# Side-chain replacements in a minibinder against a halobacterial thioredoxin

An arginine on a strand of the target, a thioredoxin from Halobacteria, offers the starting minibinder both a backbone to pair with and a charged side chain. All structures and outcomes here are computed, so each change in binding is a prediction and not a measurement.

Target sequence: MTRATDTELLFEAGVLTAEGEDVSLTDAFASAVDDYEEAFTDCSDDRTRAVRERIDGETLVEAFVELGAVDPRSVAELCALSDRLDTTAEDAWLALLPVLRLFRPDPVPGHGAPAQAIPVAADCLPALTRVYSPALVYVWLDDCPPCESLSARLESTFETPRGVSLFAVYGPRDRAFLDEEYSVTAGPALLFMRDGTIDARLYGDQKGSVLRTELERLS

Starting binder sequence: MDPLEELKEKILEQFKEGQKSVDVVVEVDSEDVSELKEELDDAVNEYNDDDAFGYPLAHSFSVTPREDDKYRVRFSGRLVPLDDFKRFKR

Computed backbone of the complex, before any changes:
């Protein structure tokens, strides 16, 4: 995921605005997302139809329908974004979609994650890692010196495009889901994932050469 | 012996006192690689839930195609020092 060079479209389309160094959603886009989310929270048929109208391919449709069942705002964001980027290729605006999570009213904690990571709730990962594959999931917690070291190495590693989507999960918030779904009970943890399944797991601080080797295996 | 049970036995044997890593290879027929991968992941996670060794296992799984529709599945794992991670509090 190459977020830094792709975000100009979000400004041009009236999704993001800047005031000095502060970036936020435009009021119009935020209102559109809120309106879609209100419509979708209690109506799965409406969510499903909205996805089918905007996404080509049954595999992707199924993944976004699944995502919307746990996180209806994801479908609202998909709808509002696609409405504004209707002349942009699907793969291009889908790659921008996760960036919107950074601007949610109550975002997942991201302060201990590398700048390139998108913080997500763990229960979104089954669908997200099928849509955005291959993926690296970074599970972290506060007061964790090895997490701080690994986060810095991840940030350095992802200064170069890797062709791998980087998600971050705050372990203590999502402990039960991480344990049940992914058998993760400690951090820092790295899950190297392809098509929603785990190819490798690493716990603890890792050397950059190890990270690059596993990232190359995903590609 | 079942390849999965043979692999589990080799993993446990290598992680007895004095060893911090495992590197085991099995060959499997056809397209059963995904099932074997899931079974290996489950076996490692049962090991990680058992505090008998005091370290979680990091692992990597790789597949190399072979002749005659067989696949070489390599499992590599390493015990992680206690100072390199922190468990989530219950």
């Amino acid at each position: 995921m190459t977020r830094a060079t792709d975000t100009e479209l979000l400004f041009e389309a009236g999704v993001l605005t800047a005031e000095g160094e502060d970036v936020s959603l435009t009021d119009a886009f935020a209102s559109a997302v809120d309106d879609y989310e209100e419509a979708f929270t209690d109506c799965s048929d409406d969510r499903t139809r909205a996805v089918r109208e905007r996404i080509d391919g049954e595999t992707l449709v199924e993944a976004f329908v699944e995502l919307g069942a746990v996180d209806p705002r994801s479908v609202a964001e998909l709808c509002a974004l696609s409405d504004r980027l209707d002349t942009t290729a699907e793969d291009a605006w889908l790659a921008l979609l996760p960036v919107l999570r950074l601007f949610r009213p109550d975002p997942v904690p991201g302060h201990g994650a590398p700048a390139q990571a998108i913080p997500v709730a763990a229960d979104c990962l089954p669908a997200l890692t099928r849509v955005y594959s291959p993926a690296l999931v970074y599970v972290w917690l506060d007061d964790c010196p090895p997490c701080e070291s690994l986060s810095a190495r991840l940030e350095s590693t992802f200064e170069t495009p890797r062709g791998v989507s980087l998600f971050a999960v705050y372990g203590p918030r999502d402990r039960a889901f991480l344990d049940e779904e992914y058998s993760v009970t400690a951090g820092p943890a790295l899950l190297f994932m392809r098509d929603g399944t785990i190819d490798a797991r690493l716990y603890g601080d890792q050397k950059g050469s190890v990270l690059r080797t596993e990232l190359e295996r995903l590609s | 012996m079942d390849p999965l049970e043979e692999l589990k036995e080799k993993i446990l044997e290598q992680f007895k006192e004095g060893q911090k890593s495992v590197d085991v290879v099995v060959e499997v027929d056809s397209e059963d690689v995904s099932e074997l991968k899931e079974e290996l992941d489950d076996a490692v996670n049962e090991y990680n839930d058992d505090d008998a060794f005091g370290y979680p296992l990091a692992h990597s799984f790789s597949v190399t195609p072979r002749e005659d529709d067989k696949y070489r599945v390599r499992f590599s794992g390493r015990l992680v020092p206690l100072d390199d991670f922190k468990r989530f509090k219950r």

The binder has 90 residues, and all higher residue numbers belong to the target. At the start, its second helix forms salt bridges to target D199 and R201, and its second strand pairs with their backbones. Its C-terminal loop places F88 in a pocket that includes target V139, L141, L178 and V184. Each mutant is made from, and compared with, the best design so far, called the parent.

(1) V80Y and D84Y alter a valine that rests against target Y203 and a loop aspartate that grazes P146, P188, G204 and D205. Predicted affinity falls, and the parent is kept. The mutant cannot be placed reliably on the target. The tyrosines may be too bulky, but their effects cannot be separated.

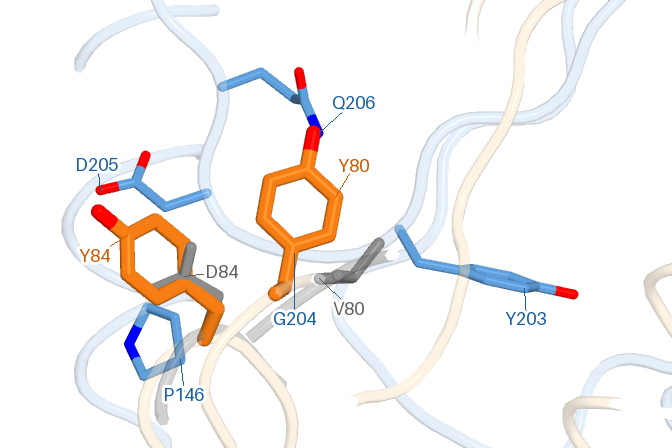
V80Y and D84Y near target P146, Y203 and D205, with old side chains gray, new ones orange and target residues blue. Each close-up shows one of several predicted models, with close polar atoms joined by dashes; the description keeps to bonds found in a majority of the models.

(2) R87L replaces a loop arginine in marginal contact with target L141, T185 and A186. The mutant is predicted to bind more weakly and is set aside. No dependable model of the complex emerges, so the cause is unclear.

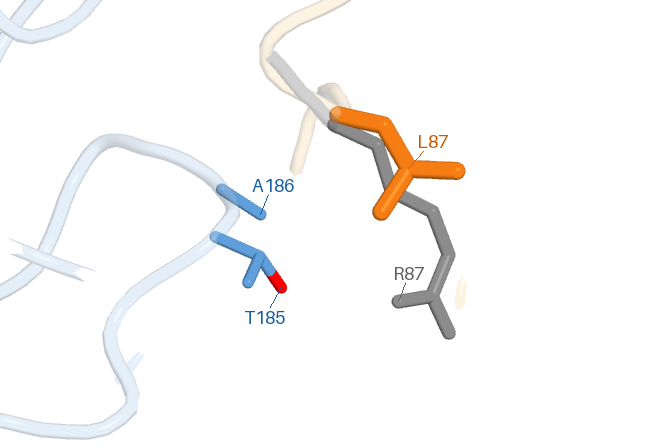
R87L beside target T185 and A186.

(3) P56L and H59Y change the second strand, where the proline lies against target Y203 and the histidine meets R201 through packing and a backbone hydrogen bond. Predicted affinity rises, and this mutant becomes the parent. The new residues keep the same contacts. Leucine and tyrosine generally suit strands and may steady this one, though neither can be credited alone.

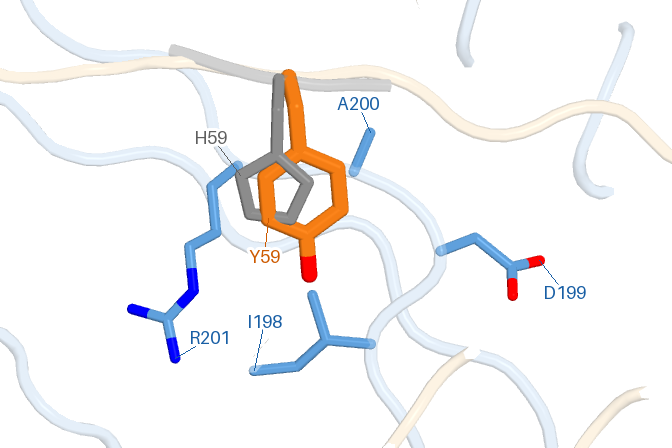
H59Y alongside target I198, D199, A200 and R201.

(4) R87M removes an arginine that, in this parent, hydrogen-bonds to target T185. Predicted affinity decreases, so R87 stays. Methionine lies against T185 and A186, while binder F88 loses touch with target P172. The added nonpolar contact apparently does not repay the lost polar one.

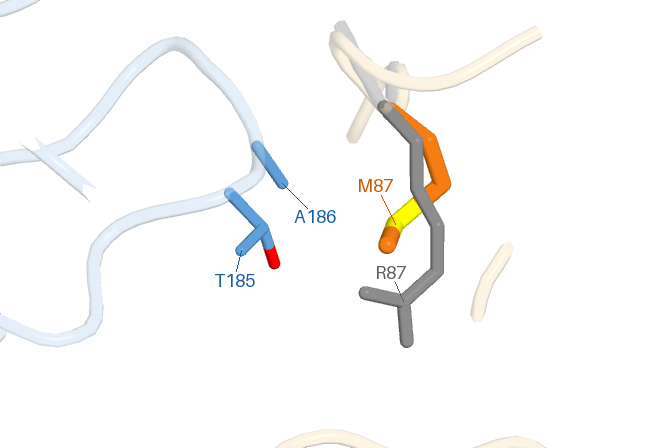
R87M beside target T185 and A186.

(5) R78T shortens a third-strand residue that only brushes target Y203 and Q206. Predicted affinity is essentially unchanged, and the parent stands. Threonine makes no lasting contact with the target, consistent with a peripheral position.

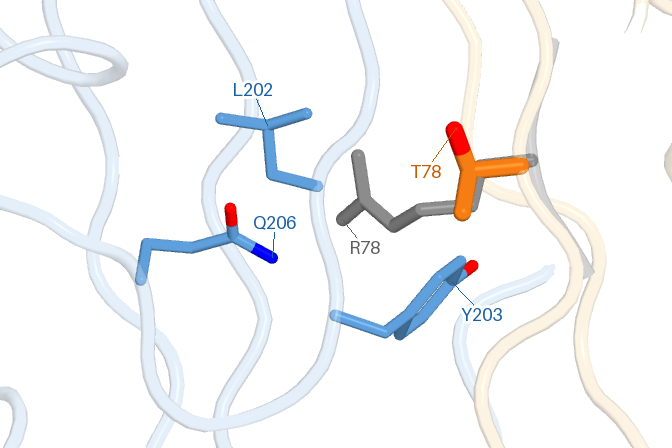
R78T near target L202, Y203 and Q206.

(6) D49R reverses the charge of a second-helix residue that lies near target D179 in the starting design but has no stable partner in the parent. The mutant is predicted to bind more tightly and is carried forward. R49 forms a salt bridge with D179 and a hydrogen bond to S183. Its longer reach and complementary charge probably account for the gain.

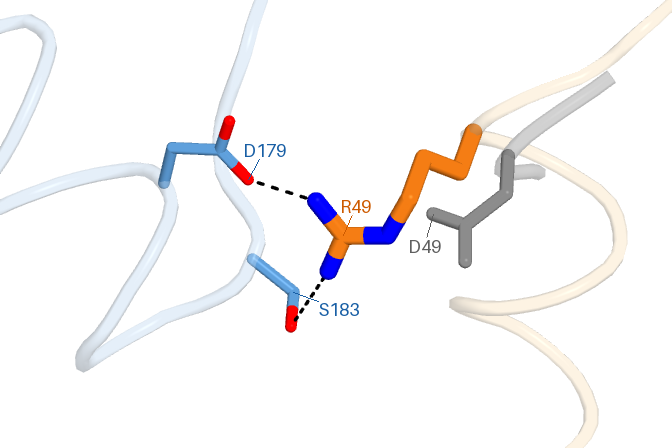
D49R with target D179 and S183.

(7) Y59F, S60K and F88L are made together. In the parent, Y59 pairs with target R201, S60 touches A200 and hydrogen-bonds to E214 and R217, and F88 fills the pocket. Predicted affinity stays about level, and none is adopted. F59 keeps the tyrosine's contacts, while K60 forms a salt bridge with E214 but sits near the like-charged R217. L88 no longer reaches V139, P172, V184 or G187. Elsewhere, packing is gained at target S183 and C144, and polar links to D199 and R201 are lost. Gains and losses may cancel.

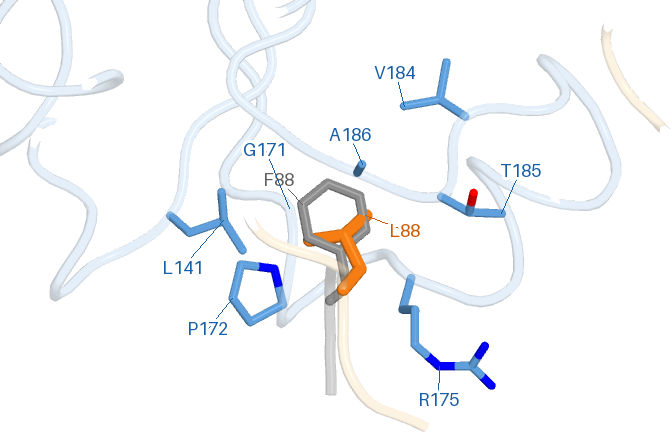
F88L among target L141, G171, R175, T185 and A186.

(8) N48E puts an acid at a second-helix position that has only glancing contact with target Y203. Predicted affinity increases, making this the new parent. E48 forms a salt bridge with R201, and binder K37 settles against T197 and D199. Meanwhile D41 gives up its bridge to R201, and R49 its links to D179 and S183. Position 48 may be the better place from which to meet the target arginine.

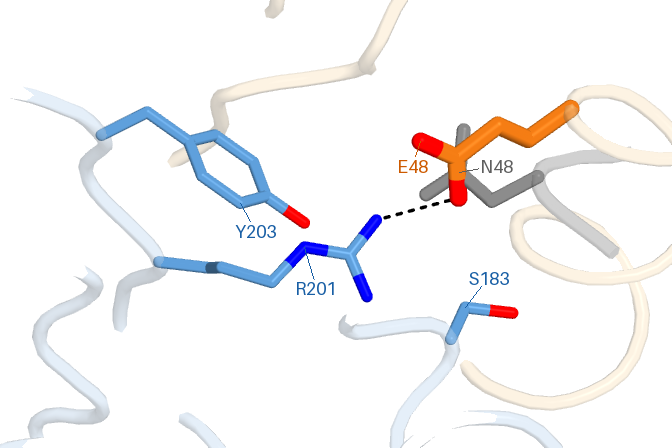
N48E with target S183, R201 and Y203, the old binder superposed on the new pose.

(9) F88D replaces the ring that sits among target V139, L141, P172, L178 and V184, at a position whose backbone pairs with T185. Predicted affinity falls sharply, and the parent is retained. The mutant has no trustworthy bound arrangement. Aspartate would leave much of the pocket empty and bury a charge among nonpolar groups, both plausible costs.

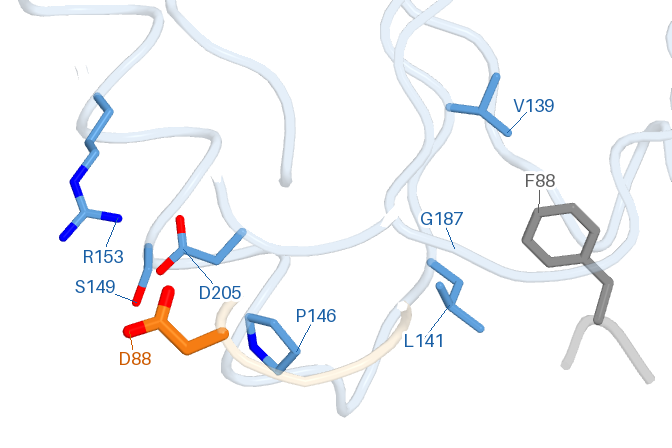
F88D superposed on the parent's pose, with target V139, L141, P146 and G187.

(10) F88L, now alone, exchanges the same pocket-filling ring for a branched hydrophobic side chain. The mutant is predicted to bind far more weakly and is dropped. Its placement is uncertain, but the result suggests that the pocket favors phenylalanine's size and flat shape. Mutant 7 tolerates leucine, so its accompanying replacements or its different parent may compensate.

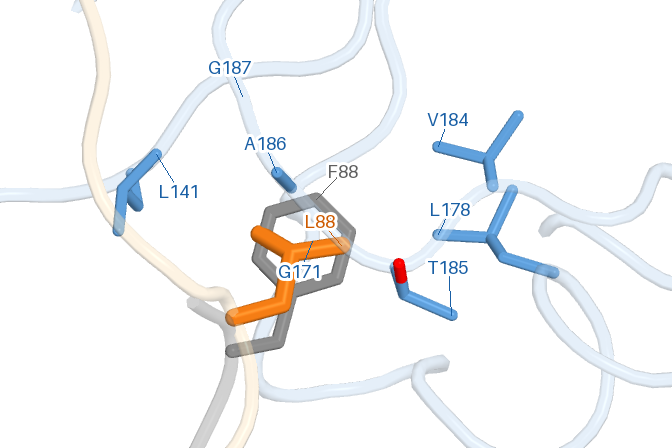
F88L among target L141, L178, V184 and A186.

(11) K86V is combined with F88L at the pocket. The lysine lies against target L141 and D143 and hydrogen-bonds to the backbones of D142, D143 and G187. Predicted affinity decreases steeply, and neither replacement is kept. V86 touches L141 and C144 and keeps the backbone bond to G187, but not those to the aspartates. L88 falls short of V139, L178, V184 and G187, and binder N45, E48 and L57 lose their links to R201. Given mutant 10, leucine is the likelier cause.

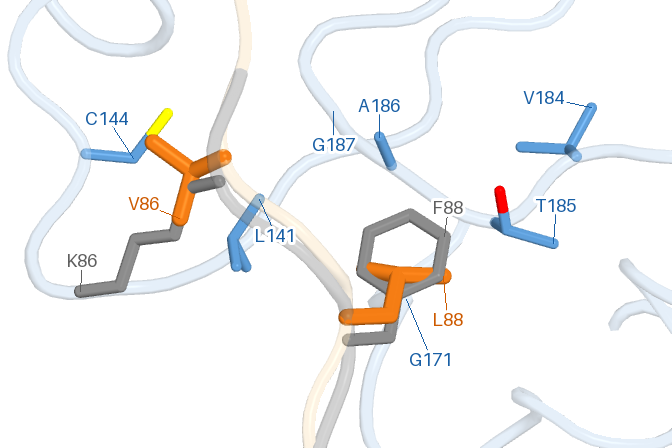
K86V and F88L with target L141, C144, V184 and G187.

(12) K86V and R87F replace the lysine that bonds to target D142 and D143 and the arginine that skims L141, T185 and A186. The mutant is predicted to bind more weakly, leaving the parent in place. V86 again trades those bonds for contact with C144, and F87 rests on T185 and A186. Either could be responsible, although the result resembles those of the earlier nonpolar residues at 87.

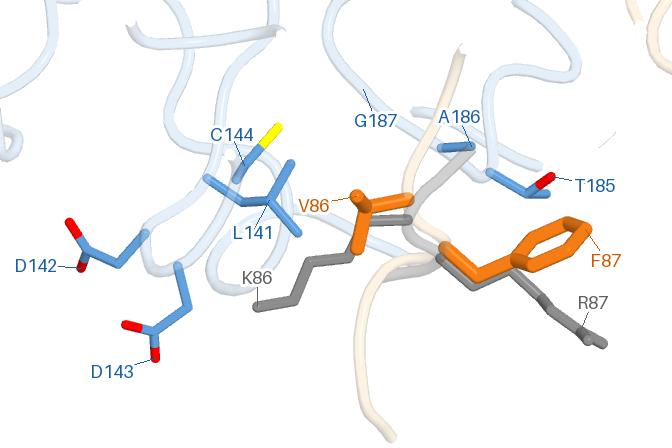
K86V and R87F with target L141, D142, D143, C144, T185 and A186.

(13) D41Y and Y59D exchange residue types between helix and strand. D41 just reaches target I198, while Y59 lies across I198 and R201 and pairs with the R201 backbone. Predicted affinity falls by a wide margin, and the mutant is discarded. Its contacts cannot be assigned with confidence. Aspartate at 59 removes the ring and suits a strand poorly, but crowding by Y41 could also contribute.

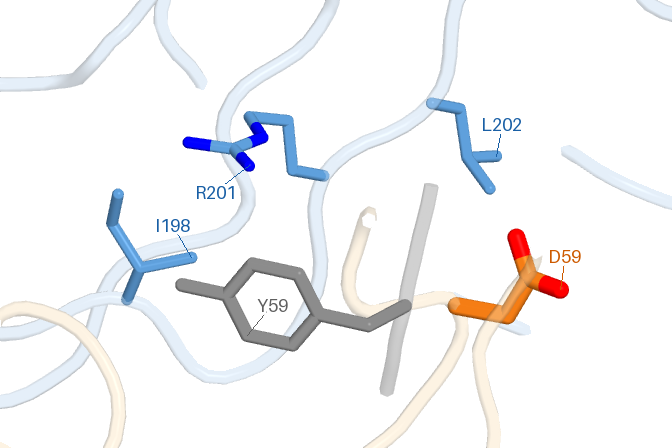
Y59D superposed on the parent's pose, with target I198, R201 and L202.

(14) L57D and Y59T alter strand residues whose backbones both hydrogen-bond to target R201, with the tyrosine also covering I198. The mutant is predicted to bind much more weakly and is not pursued. No reliable complex is obtained. Side-chain changes need not break backbone bonds, so the loss may reflect a destabilized strand, the missing ring, or both.

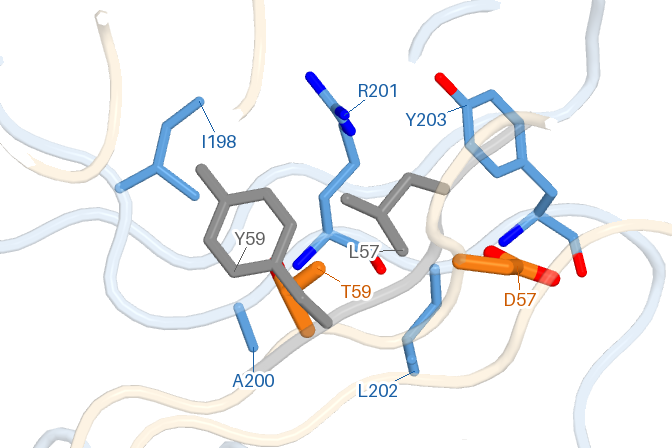
L57D and Y59T superposed on the parent's pose, with target I198, R201 and Y203.

(15) F88K puts a long, flexible cation in place of the ring that contacts target V139, L141, R175 and their pocket neighbors. Predicted affinity decreases greatly, and F88 remains. The mutant finds no well-defined position. As with aspartate, burying a charge is probably costly, and R175 may add repulsion.

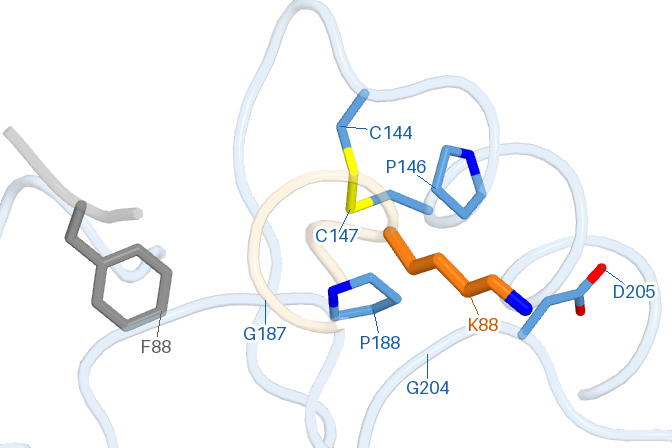
F88K superposed on the parent's pose, with target C144, P146, C147 and G187.

(16) D41N, L57F and K89D span helix, strand and loop. D41 lightly touches target I198, the L57 backbone bonds to R201, and K89 grazes P172 and R175. Predicted affinity rises, and all three pass into the parent. N41 lies against I198 and hydrogen-bonds to its backbone, F57 keeps the bond to R201, and D89 has only faint contact with R175. Binder S60 gains a bond to E214 and F61 meets D199, although K37 nears the like-charged R194. Asparagine can donate a hydrogen bond where aspartate cannot, which may help, but no mutant isolates it.

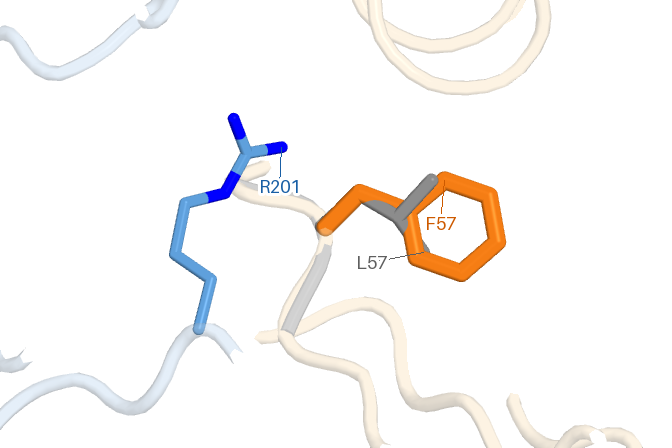
L57F beside target R201.

(17) K86V, on its own, removes the lysine that touches target L141 and bonds to the D142 and D143 backbones. Predicted affinity scarcely moves, and the parent keeps K86. Valine preserves the L141 contact and the G187 backbone bond, and new contact with C144 may offset the lost bonds. Although the parent differs, this points to F88L and R87F as the main liabilities in mutants 11 and 12.

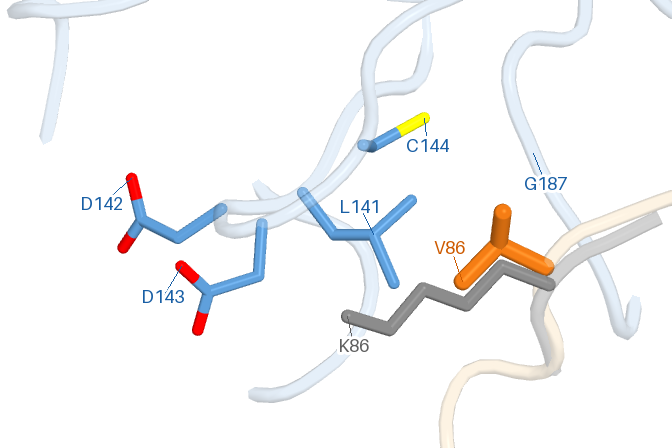
K86V with target L141, D142, D143, C144 and G187.

The best design is mutant 16, which carries D41N, N48E, D49R, P56L, L57F, H59Y and K89D. It is predicted to bind far more tightly than the starting binder, and its interface is modelled with confidence.

Final binder sequence: MDPLEELKEKILEQFKEGQKSVDVVVEVDSEDVSELKEELNDAVNEYERDDAFGYLFAYSFSVTPREDDKYRVRFSGRLVPLDDFKRFDR

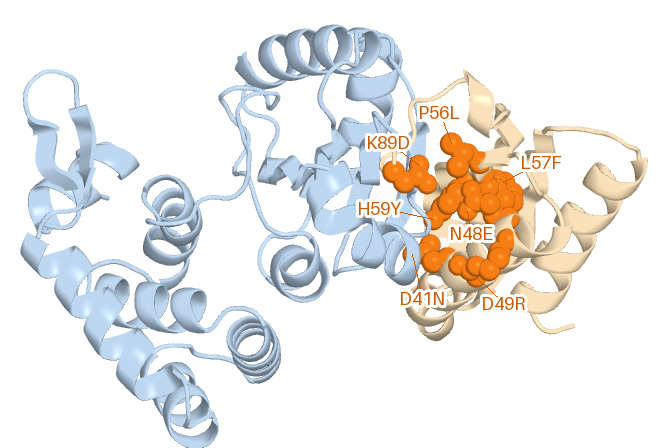
The final complex, with the target pale blue, the binder pale orange and side chains that differ from the start as orange spheres.

The predictions favor a binder that fills the pocket around target V139, L141, L178 and V184 with phenylalanine at position 88. Charge of either sign there is strongly disfavored, and leucine is tolerated in only one combination. Nearby, position 86 accepts lysine or valine with its backbone paired to target G187. Position 87 is best left as arginine, since every mutant with a nonpolar residue there has lower predicted affinity.

Along the target strand, the predictions favor backbone pairing from binder 59 and 61 to R201 and D199, with an aromatic residue at 59, hydrophobic residues at 56 and 57, and S60 bonding to E214 and R217. Combinations that put aspartate into this binder strand and remove the ring at 59 are best avoided. On the helix, they favor glutamate at 48 facing target R201, arginine over aspartate at 49 near D179, and possibly asparagine at 41 against I198. The preferences at 41, 56, 57 and 59 rest on combined replacements and are less certain.